The starting design is a 74-residue minibinder that sets several strands and a helix against the strands and nearby loops of its target, a cyanophage baseplate Pam3 plug gp18 domain-containing protein from Bacillales.

Target sequence: MNFEYIEIEKELIPYRFEIELGAELFEMEINYNLQHDFFTVDLYKDDKVLIYGERVTYGVPLFEEVFDSRFPGPTIKPIDESGQEQRVTFENLNETVFLRLVNDL

Starting binder: EIFEKIKEYKPRYAKKLLDEDGDIYITIRDENDNIYIFYEDDGEWEVKLLSDEEAKYYFKSASFIPDSYIPIEQ

Co-folded model of the target and the binder:
């Protein structure tokens, strides 16, 4: 594994976990919509919800259009390093598609 | 238009949700962390302040599908 990513235990979904992003502590809750085959993330900081239901969309950074300095600094991008996948599914999350922590500078 | 109406709330973000009929809802969180939902009723956009439980209904219910962000100006 040649990159940093958020590890997801998809068999445990829905669940909430602590994560350190950019030296700040957050909590994430990951959920799965079985009917439409997509994941969502709820983000918390200091026991306060910052956002519910952020959809995990292939190649789209989480929280991209949020104007709120409380949100994580690192970019979190769901992507397949090989370039073969086109969407995030239950089957491919944490197998080929990963929530990558991307810092291009 | 609806973008100008949304800007009046000084949103931290604005997101679209779709219901199962494909109707569009717009949710925002303002600078005081209030959550509002905008919806169209008879061609007019309406706005409602949501309680935490109502927000969970829209975001965590299988009946609603999160969609893209709406660009907002700072």
């Amino acid at each position: 594994m040649n990159f940093e990513y958020i590890e997801i235990e998809k068999e445990l979904i829905p669940y909430r976990f602590e994560i350190e992003l950019g030296a700040e502590l957050f909590e994430m809750e990951i959920n799965y919509n079985l009917q439409h085959d997509f994941f969502t993330v709820d983000l918390y900081k200091d026991d306060k919800v910052l956002i519910y239901g952020e959809r995990v969309t292939y190649g789209v950074p989480l929280f991209e259009e949020v104007f709120d300095s409380r949100f994580p600094g690192p970019t979190i991008k769901p992507i397949d390093e090989s370039g073969q996948e086109q969407r995030v599914t239950f089957e491919n999350l944490n197998e080929t598609v990963f929530l990558r922590l991307v810092n291009d500078l | 238009e609806i973008f100008e109406k949304i800007k009046e709330y000084k949103p931290r973000y604005a997101k679209k949700l779709l219901d199962e009929d494909g109707d569009i809802y717009i949710t925002i969180r303002d600078e005081n962390d209030n959550i509002y939902i905008f919806y169209e009723d008879d061609g007019e956009w309406e706005v409602k302040l949501l309680s935490d439980e109502e927000a969970k209904y829209y975001f965590k219910s299988a009946s609603f599908i999160p969609d893209s962000y709406i660009p907002i100006e700072q």

Binder Y13 and Y69 rest on a hydrophobic patch around target I51 and V66, while the binder's second helix covers target Y52. Salt bridges join binder R12, K15, D33 and K60 to charged target residues, and binder R29 hydrogen-bonds to the target backbone. All structures and binding outcomes here are computed, not measured. Each trial mutates the reference, meaning the best design so far.

Problem 1. What does I65V+E73L do, in the binder's fifth strand and the loop after it?

Solution. Predicted binding is essentially unchanged, so the starting design remains the reference. The smaller valine still reaches target H36 and F38, and leucine leans on target F67 more than glutamate does, with no net benefit.

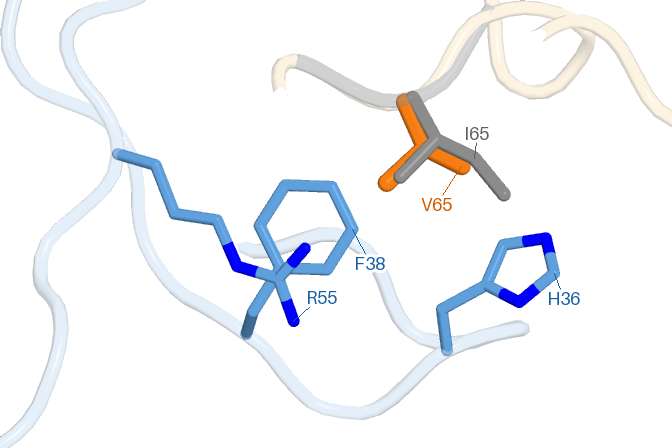
I65V near target H36, F38 and R55, with the old side chain gray, the new one orange and target residues blue. Only one of the repeated predictions is pictured each time, with dashes for its possible hydrogen bonds; the text goes by what most predictions agree on, which may be fewer bonds.

Problem 2. How does the binder fare with K15Q+P66S, in its first and fifth strands?

Solution. Predicted binding is reduced. In the reference, K15 pairs with target E54 and P66 lies against target F38. The variant cannot be placed reliably, so the lost charge and the lost proline ring are both possible causes.

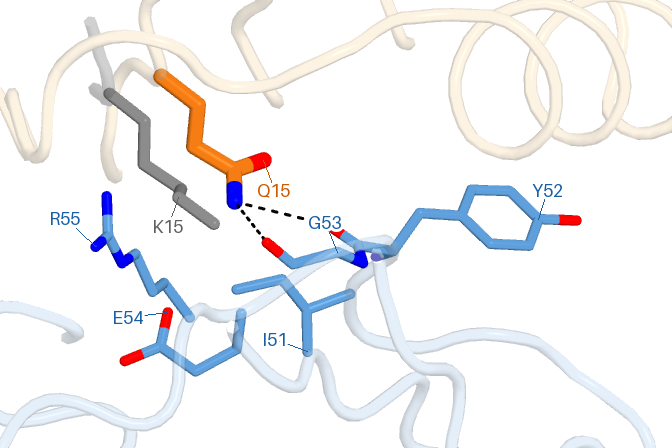
K15Q beside target I51, Y52, G53 and E54.

Problem 3. What follows from R29I+F59N, in the second strand and second helix?

Solution. Predicted binding is greatly reduced, and no dependable pose emerges. Isoleucine cannot make arginine's hydrogen bonds to the backbone of target V49 and L50, and asparagine has no ring to lay on target Y52. Either loss could matter.

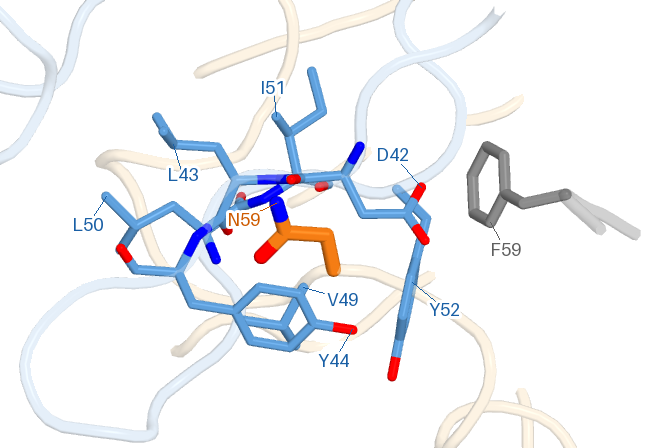
F59N laid onto the reference pose, near target D42, Y44 and Y52.

Problem 4. What about R29K+A62N, in the second strand and the loop after the second helix?

Solution. Predicted binding is improved, and this becomes the reference. Lysine keeps the hydrogen bonds to the backbone of target V49 and L50, despite lying near the positive target R70. N62 only grazes the target, while binder K15 gains a bond to the backbone of target Y52. Neither mutation can be credited alone.

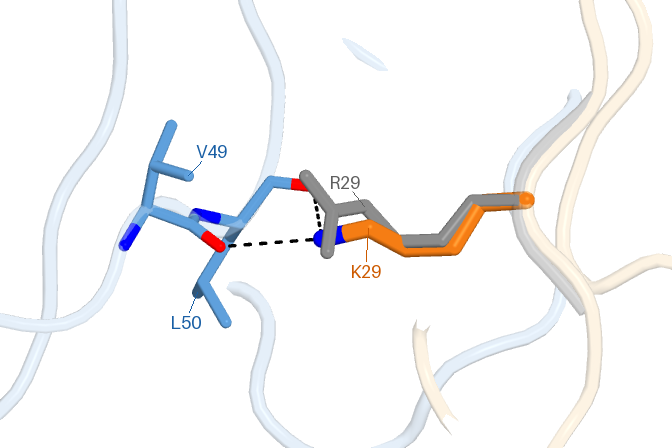
R29K next to target V49 and L50.

Problem 5. How does F59H, in the second helix, affect the design?

Solution. It leaves predicted binding about unchanged and is not kept. Histidine loses phenylalanine's contact with target G53 but still lies on target Y52, suggesting that a smaller, more polar ring suffices here.

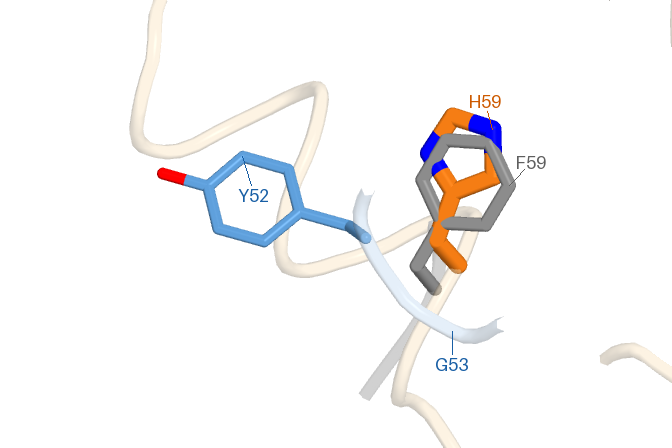
F59H with target Y52 and G53.

Problem 6. What happens with K15E+E20D, in the first strand and the following loop?

Solution. Predicted binding is sharply reduced, with no trustworthy pose. Glutamate puts a negative charge where lysine pairs with target E54, so repulsion is a likely cause. E20D only shortens a side chain that brushes target Q35, though its share is not isolated.

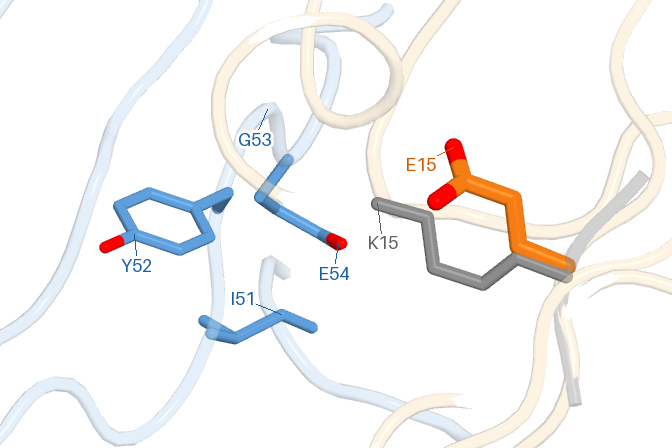
K15E laid onto the reference pose, by target Y52, G53 and E54.

Problem 7. What is the effect of Y13L+Q74R, in the first strand and at the C-terminus?

Solution. Predicted binding is greatly reduced. In the reference, Y13 sits on target I51 and V66, and Q74 on target F67. Leucine may fill the patch less well than a broad ring, but the variant's placement is uncertain and the new arginine may also contribute.

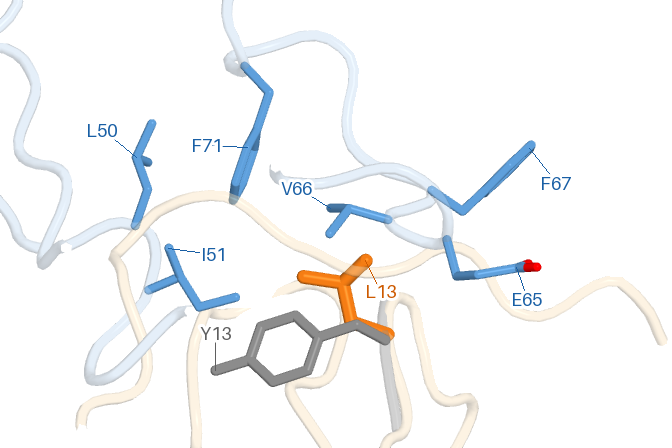
Y13L laid onto the reference pose, among target L50, I51, V66 and F71.

Problem 8. What does K60N do in the second helix?

Solution. Predicted binding is roughly unchanged, and the reference stands. Asparagine gives up the salt bridges to target E29 and D42, but binder K56 takes over the pairing with E29, which may compensate.

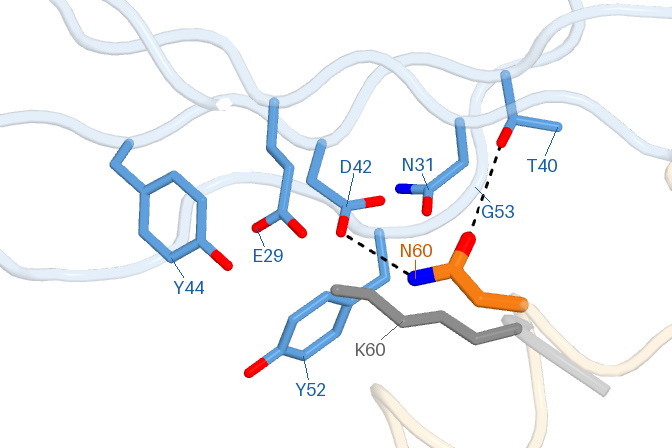
K60N facing target E29, N31, T40 and D42.

Problem 9. How does P66D, in the fifth strand, turn out?

Solution. Predicted binding is improved, and the mutation is carried forward. Aspartate loses proline's contact with target F38 and only skims target R55, but binder I65 and D67 gain hydrogen bonds with that arginine. A negative charge may suit this neighbourhood, although the contacts are a mixed guide, since binder K15 loses its bonds to the target backbone.

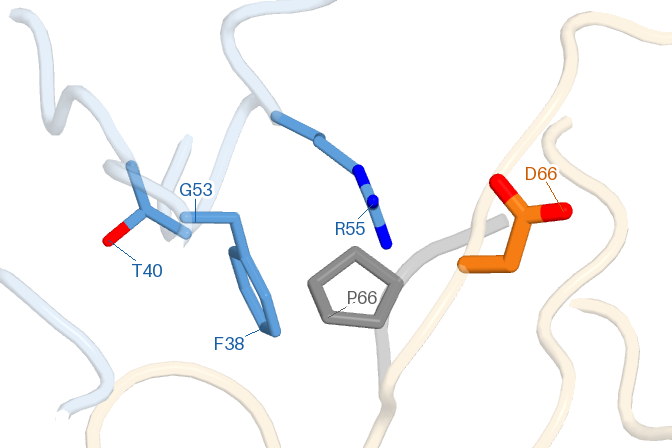
P66D near target F38, T40 and R55.

Problem 10. What comes of Y69W+Q74I, in the fifth strand and at the C-terminus?

Solution. Predicted binding is reduced. Tryptophan keeps tyrosine's packing and adds target I51, but loses the hydrogen bond to target E54. Isoleucine touches target F67 as glutamine does. The missing tyrosine hydroxyl is a plausible cause, though it is not tested alone.

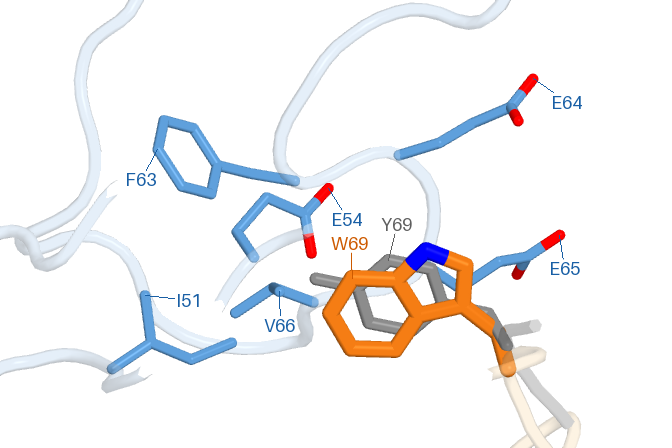
Y69W among target I51, E54, F63 and V66.

Problem 11. How does the design respond to D33W, in the third strand?

Solution. Predicted binding is greatly reduced, and the binder has no reliable placement. Aspartate sits by the positive target K48 and R70. Tryptophan cannot form salt bridges and is probably too bulky for this polar spot.

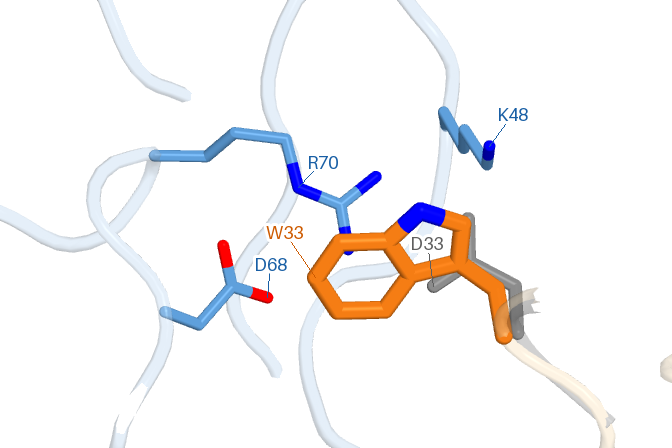
D33W laid onto the reference pose, with target K48, D68 and R70.

Problem 12. What does E20D+K60N do, in the loop after the first strand and in the second helix?

Solution. The pair improves predicted binding and joins the reference. N60 trades lysine's salt bridges for hydrogen bonds to target T40 and D42, while binder K56 engages target E29 and Y44. D20 loses glutamate's hydrogen bond to target H36. Since K60N alone is neutral in trial 8, the gain may come from E20D, from the combination, or from the presence of D66.

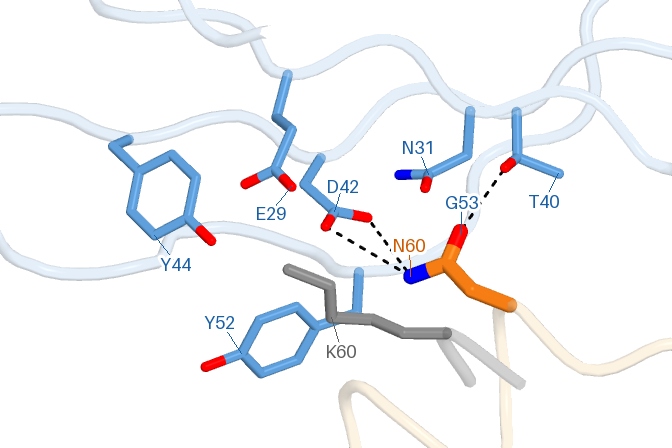
K60N with target E29, T40, D42 and Y44.

Problem 13. What about F64V, in the loop before the fifth strand?

Solution. Predicted binding stays about unchanged, and phenylalanine is retained. It hardly reaches target F38, so there seems little to lose. New hydrogen bonds from the binder backbone to target N33 bring no clear gain.

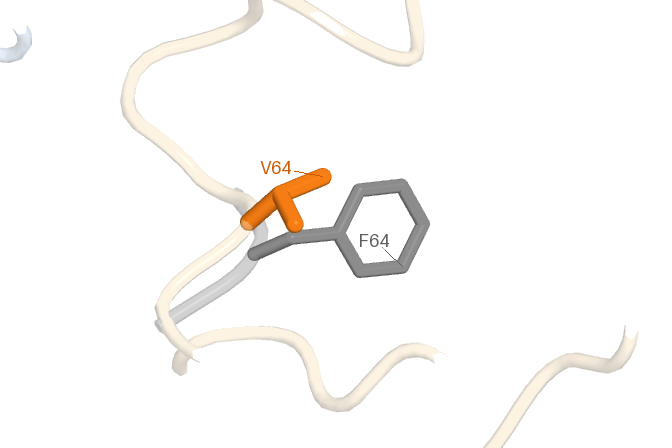
F64V, with no target residue close enough to be drawn.

Problem 14. What results from K15Q+D66L, in the first and fifth strands?

Solution. Predicted binding is strongly reduced. The salt bridges from K15 to target E54 and from D66 to target R55, both present in the reference, disappear. Glutamine settles on target I51 and leucine on target F38, T40 and G53, but this packing apparently cannot replace the charges.

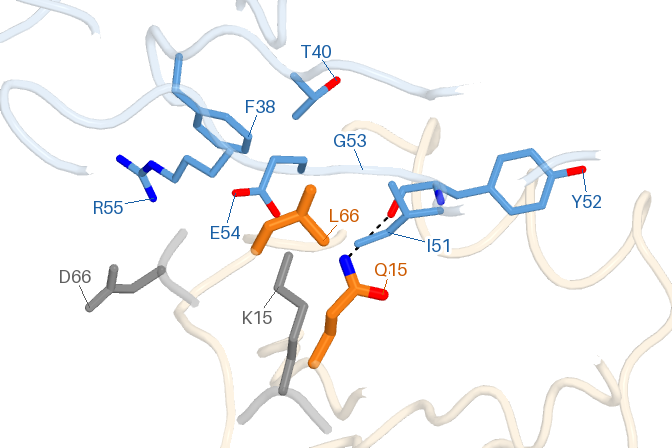
K15Q+D66L around target F38, I51, E54 and R55.

Problem 15. How does K29I+N62A fare, in the second strand and the loop after the second helix?

Solution. Predicted binding is greatly reduced. Isoleucine loses the hydrogen bonds to the backbone of target V49 and L50, and binder R12 loses its backbone pairing with target F67. Since A62 merely restores the starting residue, and trial 3 also has I29, the isoleucine is the likelier cause.

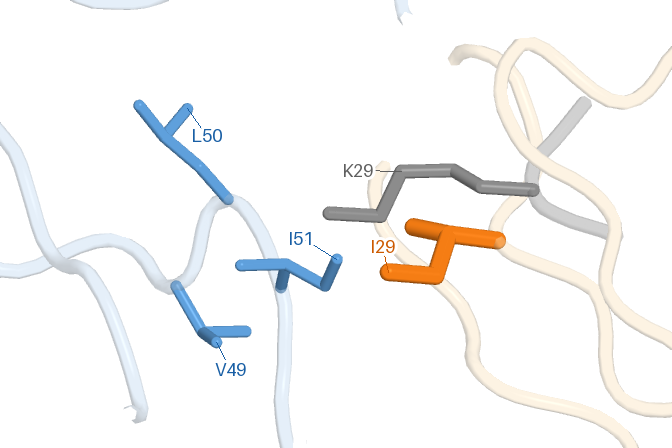
K29I beside target V49, L50 and I51.

Problem 16. What does D67Y do in the fifth strand?

Solution. Predicted binding is essentially unchanged, so aspartate stays. Tyrosine removes a negative charge near target E54 and spreads over target F38, T40 and R55, but drops the hydrogen bond to the R55 backbone. These effects may cancel.

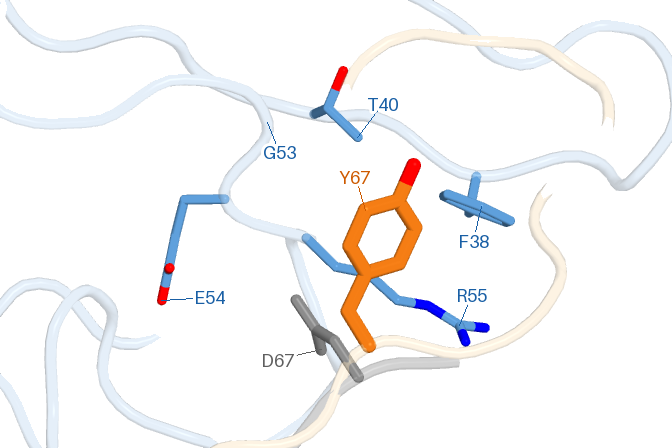
D67Y near target F38, T40, E54 and R55.

Problem 17. What happens with K15R+I35F, in the first and third strands?

Solution. Predicted binding is improved, giving a new reference. Arginine gives up the salt bridge to target E54 but stays positive, rests on target I51 and hydrogen-bonds to the backbone of target Y52 and G53. Phenylalanine keeps contact with target Y52 and extends to V49. Binder Y13 also gains a bond to the backbone of target L50 and contact with target F71. Either mutation could underlie this closer fit.

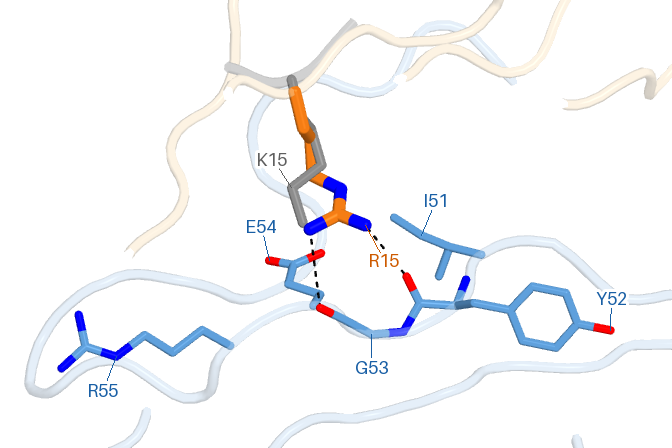
K15R alongside target I51, Y52, G53 and E54.

Problem 18. What is the result of Y13I+I65V, in the first and fifth strands?

Solution. Predicted binding is reduced. Isoleucine keeps contact with target I51, V66 and F71 but lacks tyrosine's bond to target L50, and binder R12 loses its backbone pairing with target F67. Valine still touches target H36 and is tolerated in trial 1, which points to Y13I.

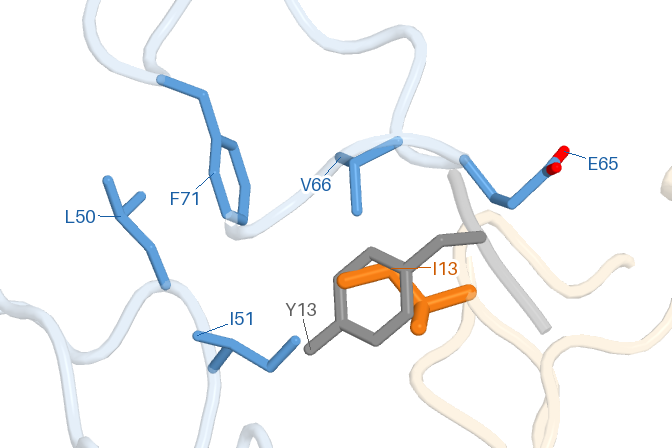
Y13I among target L50, I51, V66 and F71.

Problem 19. How does Y13I+Y57K turn out, in the first strand and second helix?

Solution. This pair also reduces predicted binding. Position 57 has no lasting target contact with either side chain, while the hydrogen bonds to target L50 and F67 are again lost. The repetition strengthens the case against Y13I.

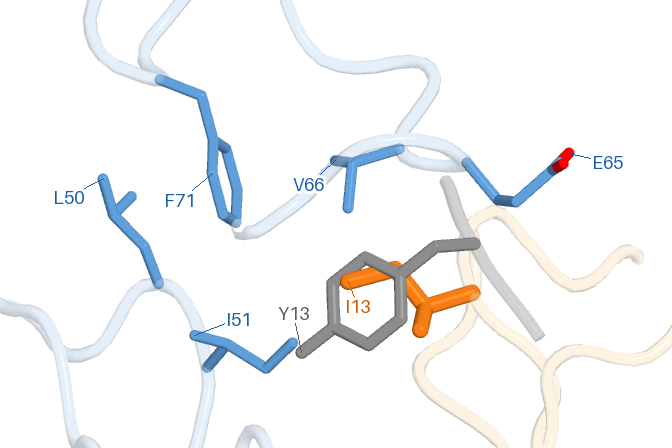
Y13I with target L50, I51, E65, V66 and F71.

The best design is that of trial 17. It carries K15R+E20D+R29K+I35F+K60N+A62N+P66D, its interface is confidently modelled, and its predicted binding is greatly improved over the start.

Final binder: EIFEKIKEYKPRYARKLLDDDGDIYITIKDENDNFYIFYEDDGEWEVKLLSDEEAKYYFNSNSFIDDSYIPIEQ

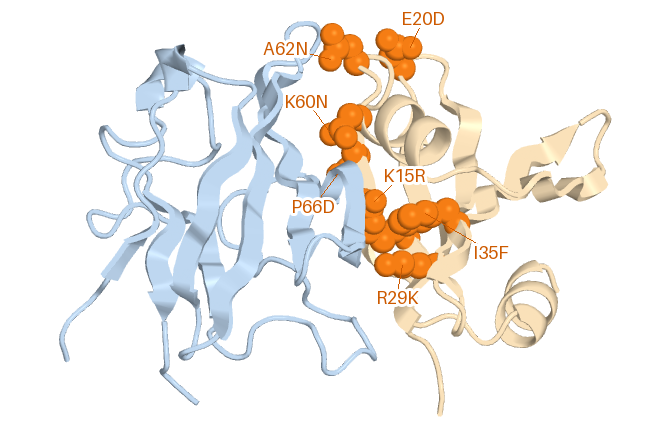
The whole final complex, with the target pale blue, the binder pale orange and side chains that differ from the start as orange spheres.

Against this target, the predictions favor a binder that hydrogen-bonds to the backbone from target V49 to G53 while covering the neighbouring hydrophobic surface. In the binder, that suggests tyrosine at 13, a positive hydrogen-bond donor at 15 and 29 (arginine and lysine in the best design), and tyrosine at 69 to reach target E54. Rings at binder 35 and 59 suit target Y52.

Around this core, the predictions favor aspartate at binder 33 and 66, opposite target R70 and R55. Binder R12 pairs with target D68, and binder K56 and N60 meet the acidic target E29 and D42. Binder positions 64, 65, 67 and 73 appear more tolerant. The changes to avoid, mostly inferred from paired mutations, are aliphatic residues at 13 or 29, a neutral or negative residue at 15, tryptophan at 33 or 69, and leucine at 66. Extra hydrophobic contact does not improve predicted binding in the trials where it costs the polar partners of these positions.